Antibody Fv variants against a bacterial DUF1858 domain-containing protein

The site on this bacterial DUF1858 domain-containing protein posed a problem of mixed chemistry. Nonpolar side chains from helices and a loop lay beside charged ones, so a binder had to cover a greasy surface without stripping water from charges it could not pair. None of these binders was made or assayed; their structures and binding effects were all predicted.

Target sequence: MTVLEVIHRHRKTETVFRKYDEQAGVCICCQALFETLEEVAGKYNLSLEGLLLELEAVASPVHPV

Starting Fv: VH: QVQLVQSGAEVKKPGSSVKVSCKASGYISDDGVYSWVRQAPGQGLEYLGYIVPFFGYTNYNEKFKGRVTITADKSTSTAYMELSSLRSEDTAVYYCARTEPDVETDEEINVWGQGTMVTVSS VL: DVVMTQSPLSLPVTLGQPASISCRSSQSLLASDGYNRLNWFQQRPGQSPRRLIYKGSNRASGVPDRFSGSGSGTDFTLKISRVEAEDVGVYYCMQTIGGRWTFGQGTKLEIK

Here is the predicted structure of the unmutated complex.
């Protein structure tokens, strides 16, 4: 799943990527919008597990039926 | 089905700017991507950049950085490409294309406008 | 920057005969999701480009089954099993890594 696909499904997940921008040293949504979460985590040396947990946490309250 | 209709042909002088519009009609998702491509007479296709209007994210080909600006108006389903400081080598047909990043099927939707001829001459 | 190289650049073909176009990328187009970020386009004279193949080998809706795409990573091929008169035009491969597009130079297909 790409960064765009994640934000498309759950728009508040953008805030999680903005949080990780500082660690990545770039604007992830600006630079990696079409990259997969695995690619982003590997490229910017982020914890994939940590990223997924935070995305899931934000996604639950806004997920439509 | 989605259709893209571009603004009409333009003749411009060197040093001026041009703004080409691309209006989408039909069923359209919020988070589609508008990409801009140009083709000089007898030449191949050259990417300019994209915009994702829902989020406002853009990306530009570095060759055109500083001269190209891509914007969108979500209320009218219209994307715009503005190219400044025009030169004769900017004479080309300018195309917009729309890609849907998530579709209900396996296939991304990929639709192109009819093209807009921009001629730069003195 | 990704460099896309097509061959041949000019392809005269006899009606009813097969045609094959090669596209090579300077870096792998295979993403971690297992899909190649490679499209093939057809541009008939005087018309906008039309997508034939996406993700390396998937035929787009409405594209005749005489068109097929193959390859992975850095080497890709578009094949036309039996060339028809309406197939005249220029064919482009295009990579989409990172959402940025790079086209090959184009291959002009002509009926001889």
């Amino acid at each position: 799943m790409t960064v765009l696909e994640v934000i498309h499904r759950h728009r508040k997940t953008e805030t999680v990527f903005r949080k990780y921008d500082e660690q990545a040293g770039v604007c992830i949504c600006c630079q990696a919008l079409f990259e997969t979460l695995e690619e982003v985590a590997g490229k910017y040396n982020l914890s994939l597990e940590g990223l997924l947990l935070e995305l899931e946490a934000v996604a639950s309250p806004v997920h439509p039926v | 089905q989605v259709q893209l209709v571009q603004s009409g042909a333009e003749v411009k002088k060197p040093g001026s700017s041009v703004k080409v519009s691309c209006k989408a009609s039909g069923y359209i998702s919020d988070d589609g991507v508008y990409s801009w491509v140009r083709q000089a007479p007898g030449q191949g296709l050259e990417y300019l950049g994209y915009i994702v209007p829902f989020f406002g994210y853009t990306n530009y080909n570095e060759k055109f950085k500083g001269r190209v600006t891509i914007t969108a108006d979500k209320s009218t389903s219209t994307a715009y490409m503005e190219l400044s400081s025009l030169r004769s080598e900017d004479t080309a047909v300018y195309y917009c294309a729309r890609t849907e990043p998530d579709v209900e099927t396996d296939e991304e939707i990929n639709v192109w406008g009819q093209g807009t001829m921009v001629t730069v001459s003195s | 920057d990704v460099v896309m190289t097509q061959s041949p650049l000019s392809l005269p073909v006899t009606l009813g005969q097969p045609a094959s176009i090669s596209c090579r990328s300077s870096q792998s187009l295979l993403a971690s999701d297992g899909y190649n970020r490679l499209n093939w386009f057809q541009q008939r004279p005087g018309q906008s480009p039309r997508r034939l193949i996406y993700k390396g080998s998937n035929r787009a809706s409405g594209v005749p089954d005489r068109f097929s795409g193959s390859g992975s990573g850095t080497d890709f091929t578009l094949k036309i099993s039996r060339v028809e008169a309406e197939d005249v035009g220029v064919y482009y491969c295009m990579q989409t890594i990172g959402g940025r597009w790079t086209f090959g130079q184009g291959t002009k297909l002509e009926i001889k």

H: and L: mark the binder's heavy and light chains, and residues without a prefix belong to the target. Numbering is sequential along each chain and follows no antibody scheme. Each step edited the template, meaning the best design up to that point.

1. The edit H:p.Asp30Tyr replaced a CDR-H1 aspartate that only grazed Arg11. Introducing it was predicted to leave binding about the same. The tyrosine lay against Ile7 and Arg11 and hydrogen-bonded to the Ile7 backbone, gains perhaps offset by removing a negative charge near the arginine. The starting design remained the template.

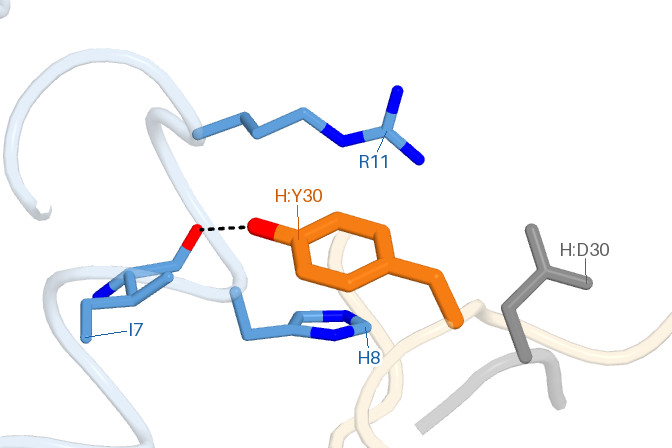
H:p.Asp30Tyr beside Ile7, His8 and Arg11, with the old side chain in gray, the new one in orange and target residues in blue. In every panel, a dashed line is a polar contact in that particular model; the discussion ignores those that don't recur across predictions.

2. In CDR-L1, L:p.Ala31Ile enlarged an alanine that just reached Glu39. The edit was annotated as affinity-neutral in the prediction and was not kept. Isoleucine rested against Glu39, but a hydrocarbon probably had little to gain from a charged neighbour.

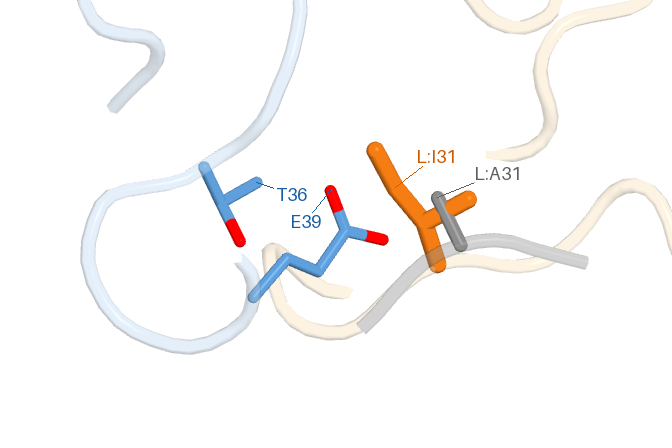
L:p.Ala31Ile with target residues Thr36 and Glu39.

3. L:p.Gly99Glu put an acidic side chain on a CDR-L3 glycine that lightly touched Phe34. The modelled interface was likely worse than that of the template, which was retained. The variant could not be placed on the target with confidence, so its contacts were unknown. Added bulk may have been hard to accommodate in this loop.

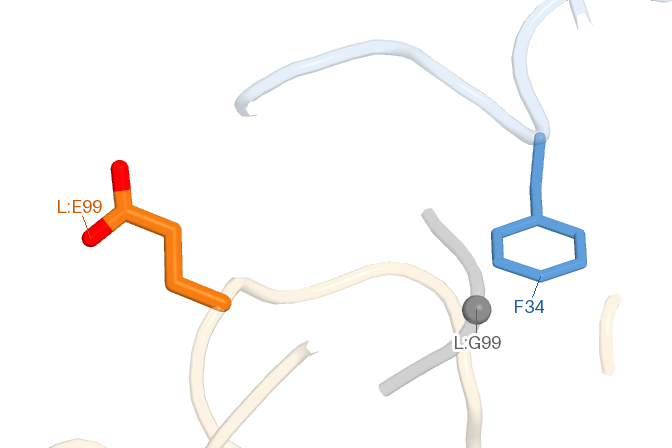
L:p.Gly99Glu laid onto the earlier design's pose, with the target's Phe34.

4. H:p.Val33Gly removed a CDR-H1 side chain that sat against Phe34. The variant was expected to leave the binder less able to bind, and was dropped. No reliable binding geometry emerged. Glycine may have given up nonpolar contact with the ring and loosened the loop.

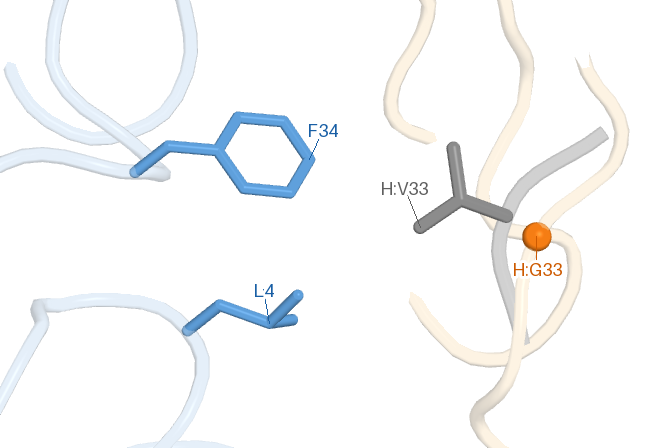
H:p.Val33Gly superimposed on the earlier design's pose, with the target's Leu4 and Phe34.

5. H:p.Tyr50Trp widened a CDR-H2 ring that also met Phe34. Benchmarked against the template, the variant ranked about equally for predicted binding. Tryptophan reached Cys30 and Leu33 as well as Phe34, while H:Asp30 gained contact with Arg11 and H:Val33 with Leu4. L:Ser32 lost its packing against Glu39. The broader contact brought no clear benefit, and the template stood.

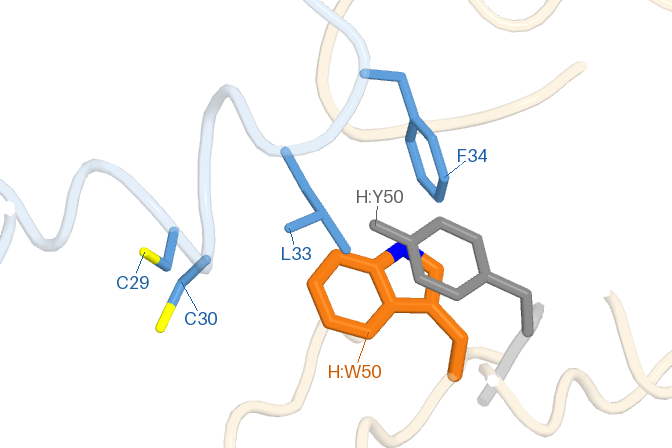
H:p.Tyr50Trp among target residues Cys29, Cys30, Leu33 and Phe34.

6. In CDR-H3, H:p.Pro101Tyr replaced a proline that brushed Leu4 and Glu5. Introducing it left computed binding essentially intact. The tyrosine leaned on Glu5 and hydrogen-bonded to Arg9, contacts that may only have repaid the cost of displacing water from those charges. Proline was retained.

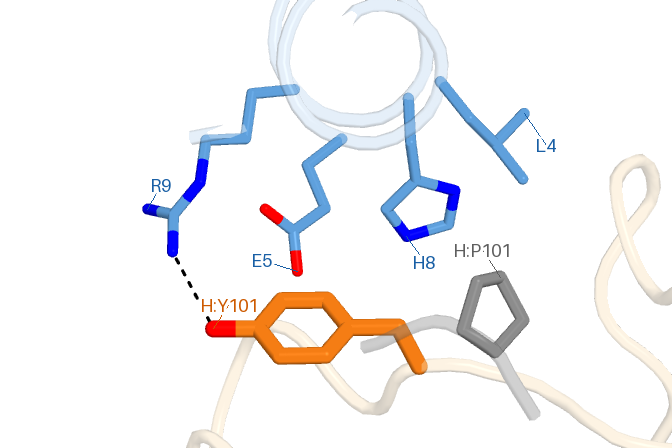
H:p.Pro101Tyr with target residues Leu4, Glu5, His8 and Arg9.

7. L:p.Ser32Gly trimmed a CDR-L1 serine that hydrogen-bonded to Thr36 and met Glu39 through both packing and a backbone hydrogen bond. The predicted annotation was affinity-neutral, so the template did not change. Only the backbone bond survived, suggesting that the serine side chain contributed little overall.

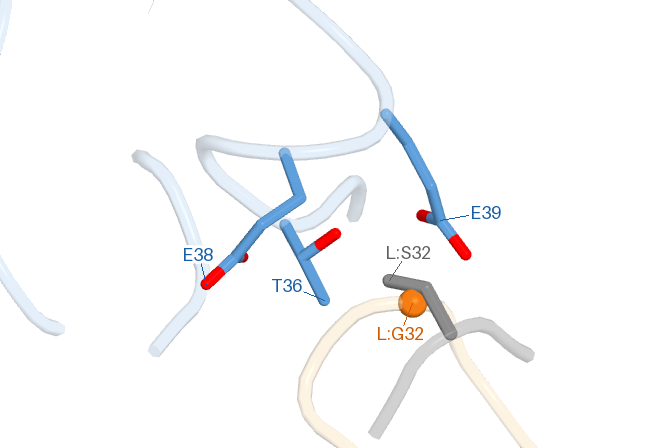
L:p.Ser32Gly near the target's Thr36, Glu38 and Glu39.

8. H:p.Tyr57Val shortened a CDR-H2 residue that hydrogen-bonded to Glu14 and lay against Cys29. The predicted interface was far better than that of the template. Valine settled against Cys30 and Leu33, where a compact nonpolar group probably fitted better than a long phenol. The gain came although L:Ser32 lost its Glu39 packing and L:Asp33 came near the like-charged Glu5. This variant became the template.

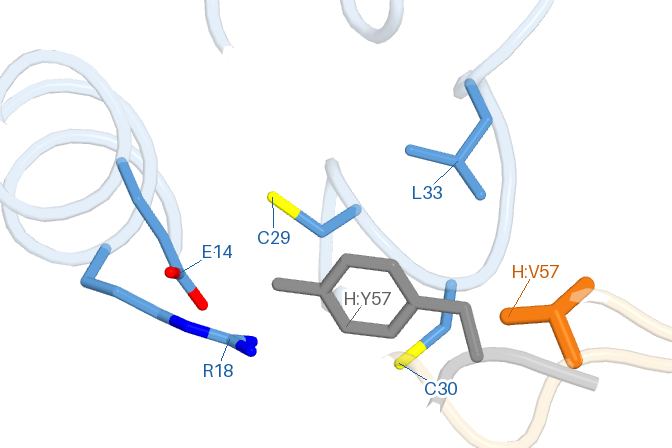
H:p.Tyr57Val with target residues Glu14, Arg18, Cys29, Cys30 and Leu33.

9. H:p.Phe55Tyr added a hydroxyl to a CDR-H2 ring nestled among Leu4, Ile7, Cys29 and Leu33. The variant was modelled as less able to bind and was set aside. Tyrosine gained Glu14 but lost Leu4, so accommodating the hydroxyl may have drawn the ring off part of the nonpolar patch.

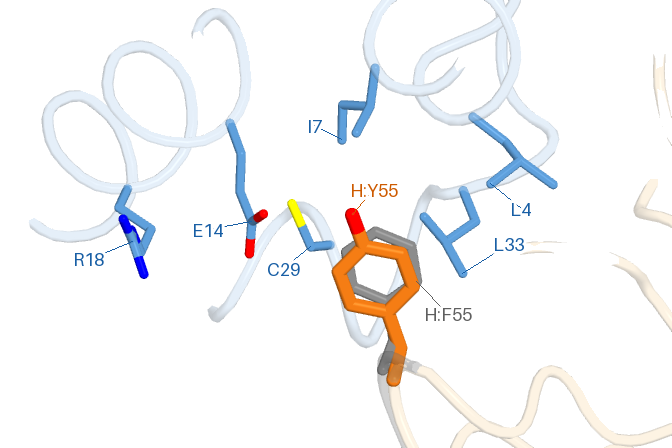
H:p.Phe55Tyr with the target's Leu4, Ile7, Glu14, Cys29 and Leu33.

10. H:p.Pro101Ser changed the CDR-H3 proline, which in this template rested on His8 and made a backbone hydrogen bond to it. The variant ranked about level with the template for predicted binding and was not carried forward. Serine kept the bond but lost the packing, while H:Asp31 gained contact with Arg11. As in step 6, the proline ring seemed dispensable.

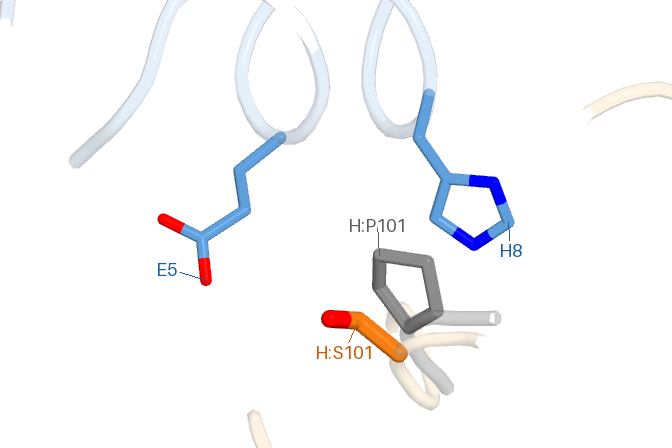
H:p.Pro101Ser beside target residues Glu5 and His8.

11. H:p.Phe55Asn put a small amide in place of the ring touching Leu4, Ile7, Cys29 and Leu33. Introducing it was predicted to leave binding about unchanged, and the template stood. Asparagine hydrogen-bonded to the Cys29 backbone, H:Asp31 bonded to the His8 backbone, H:Phe54 met Ile7 and H:Glu100 met His8. H:Val52 left Phe34, the H:Asp106 salt bridge to Arg9 broke, and L:Asp33 no longer sat near Glu5. This wider rearrangement may have compensated for the missing ring.

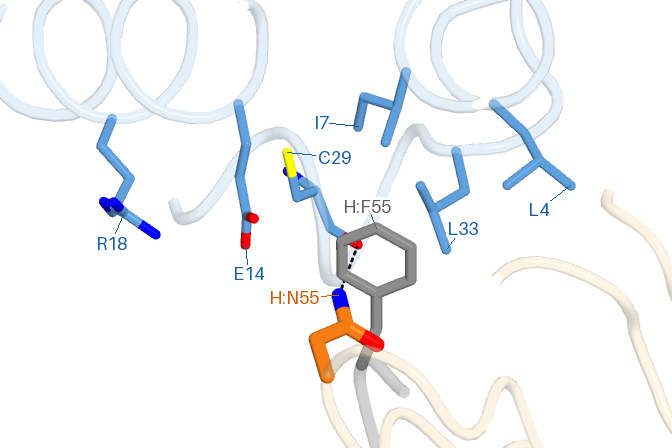
H:p.Phe55Asn with target residues Leu4, Ile7, Glu14, Cys29 and Leu33.

12. H:p.Phe54Tyr added a hydroxyl to the neighbouring CDR-H2 ring, which lay against Arg11. The computed annotation was affinity-enhancing. Tyrosine pressed against Glu14 and hydrogen-bonded to it, and H:Asp31 gained packing with Arg11. The hydroxyl probably suited this polar edge by giving the carboxylate a donor. The edit joined H:Val57 in the template.

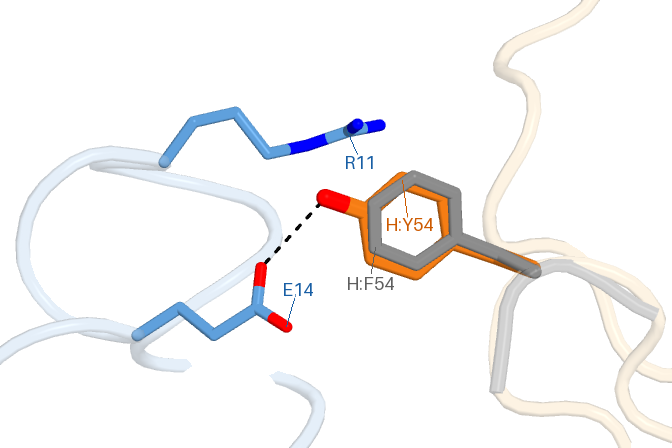
H:p.Phe54Tyr beside the target's Arg11 and Glu14.

13. H:p.Tyr54Gln exchanged that tyrosine, with its packing and hydrogen bond to Glu14, for a flexible amide. The modelled interface was likely worse than the template's. Glutamine only skimmed Ile7, Arg11 and Glu14. H:Asp31 lost its packing and salt bridge with Arg11, and H:Phe55 traded Leu4 for Glu14. A donor apparently needed the reach and rigidity of the ring, so tyrosine stayed.

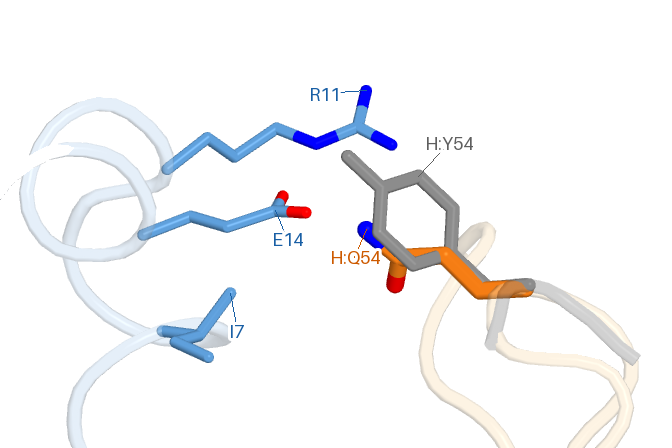
H:p.Tyr54Gln with target residues Ile7, Arg11 and Glu14.

14. H:p.Phe55Met substituted a flexible thioether for the ring contacting Leu4, Ile7, Cys29 and Leu33. The variant was predicted to leave the binder far less able to bind, and was discarded. Methionine kept all those partners except Leu4. H:Tyr54 lost its Glu14 hydrogen bond, H:Val52 its Phe34 contact and H:Asp31 its Arg11 packing. These losses probably outweighed new contacts of H:Tyr54 with Arg11 and L:Ser32 with Glu39.

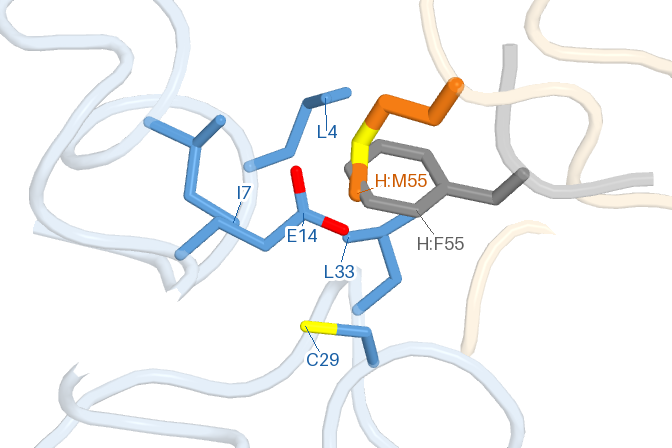
H:p.Phe55Met among the target's Leu4, Ile7, Glu14, Cys29 and Leu33.

15. In CDR-H1, H:p.Asp31Leu replaced an aspartate that hydrogen-bonded to His8, formed a salt bridge with Arg11 and lay against both. Benchmarked against the template, the variant ranked higher for predicted binding. Leucine still touched His8 and Arg11 and extended to Leu4 and Ile7, while H:Phe55 gained Glu14. Covering the helix's nonpolar face was probably worth more than polar bonds that competed with water. The variant became the template.

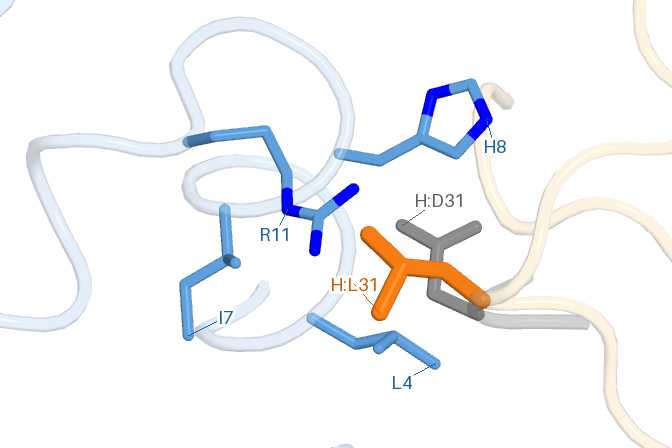
H:p.Asp31Leu with target residues Leu4, Ile7, His8 and Arg11.

16. L:p.Gly99Leu added a branched hydrocarbon to the CDR-L3 glycine at the fringe of Phe34. Introducing it was predicted to lower binding sharply, so glycine stayed. Leucine made contact with Phe34 and H:Pro101 with Glu5, but H:Val57 lost Leu33. Together with step 3, this suggested that bulk here, charged or not, disturbed the loop or the seating of the binder.

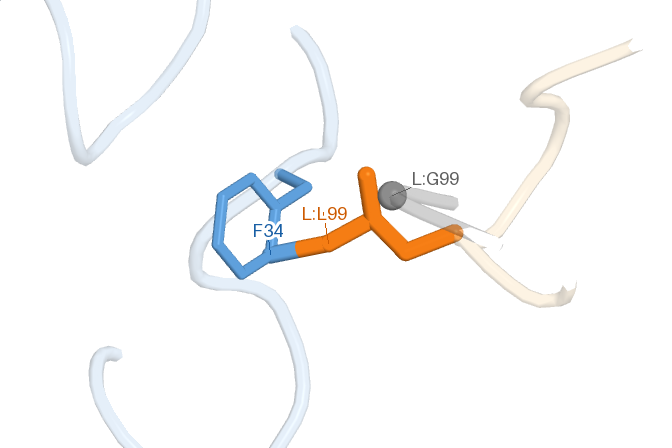
L:p.Gly99Leu beside the target's Phe34.

17. H:p.Phe55Ser put a short hydroxyl side chain where the ring now touched Leu4, Ile7, Glu14, Cys29 and Leu33. The predicted annotation was strongly affinity-reducing, and the template was kept. Serine met only Cys30, while H:Leu31 lost Arg11 and H:Val57 lost Leu33. It probably left the patch uncovered without the backbone bond that asparagine had made in an earlier template.

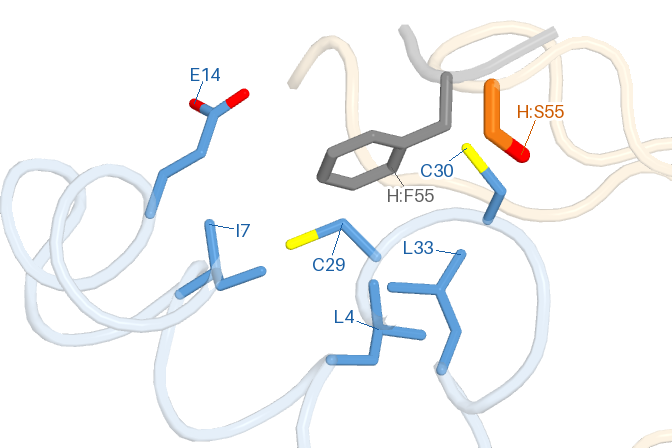
H:p.Phe55Ser with target residues Leu4, Ile7, Glu14, Cys29, Cys30 and Leu33.

The best design overall was the template from step 15, carrying H:p.Asp31Leu, H:p.Phe54Tyr and H:p.Tyr57Val. Its interface was modelled with confidence, and its predicted binding was far better than that of the start.

Final Fv: VH: QVQLVQSGAEVKKPGSSVKVSCKASGYISDLGVYSWVRQAPGQGLEYLGYIVPYFGVTNYNEKFKGRVTITADKSTSTAYMELSSLRSEDTAVYYCARTEPDVETDEEINVWGQGTMVTVSS VL: DVVMTQSPLSLPVTLGQPASISCRSSQSLLASDGYNRLNWFQQRPGQSPRRLIYKGSNRASGVPDRFSGSGSGTDFTLKISRVEAEDVGVYYCMQTIGGRWTFGQGTKLEIK

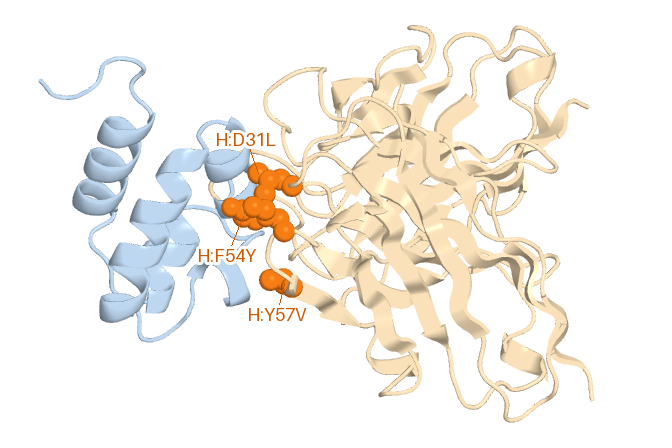
The whole final complex, with the target in pale blue, the binder in pale orange and the side chains that differ from the start as orange spheres.

The predictions favored a nonpolar core supplied by the heavy chain. H:Leu31 and H:Phe55 covered Leu4 and Ile7, with H:Phe55 also spanning Cys29 and Leu33. The compact H:Val57 met Cys30 and Leu33, and H:Val33, H:Tyr50 and H:Val52 gathered around Phe34. At the polar edge, they favored a ring-mounted donor, H:Tyr54, for Glu14. H:Asp30 paired with Arg11, and L:Ser32 and L:Asp33 met Thr36, although the edits tried at H:30, H:101, L:31 and L:32 made little computed difference.

The predictions argued against adding bulk at L:Gly99, removing the H:Val33 side chain or putting a flexible amide at H:54. They also favored keeping phenylalanine at H:55, where only asparagine matched it, in a rearranged interface on an earlier template. Extra contacts alone were a poor guide, and the favored side chains were those that suited their patch of the target while leaving the rest of the core in place.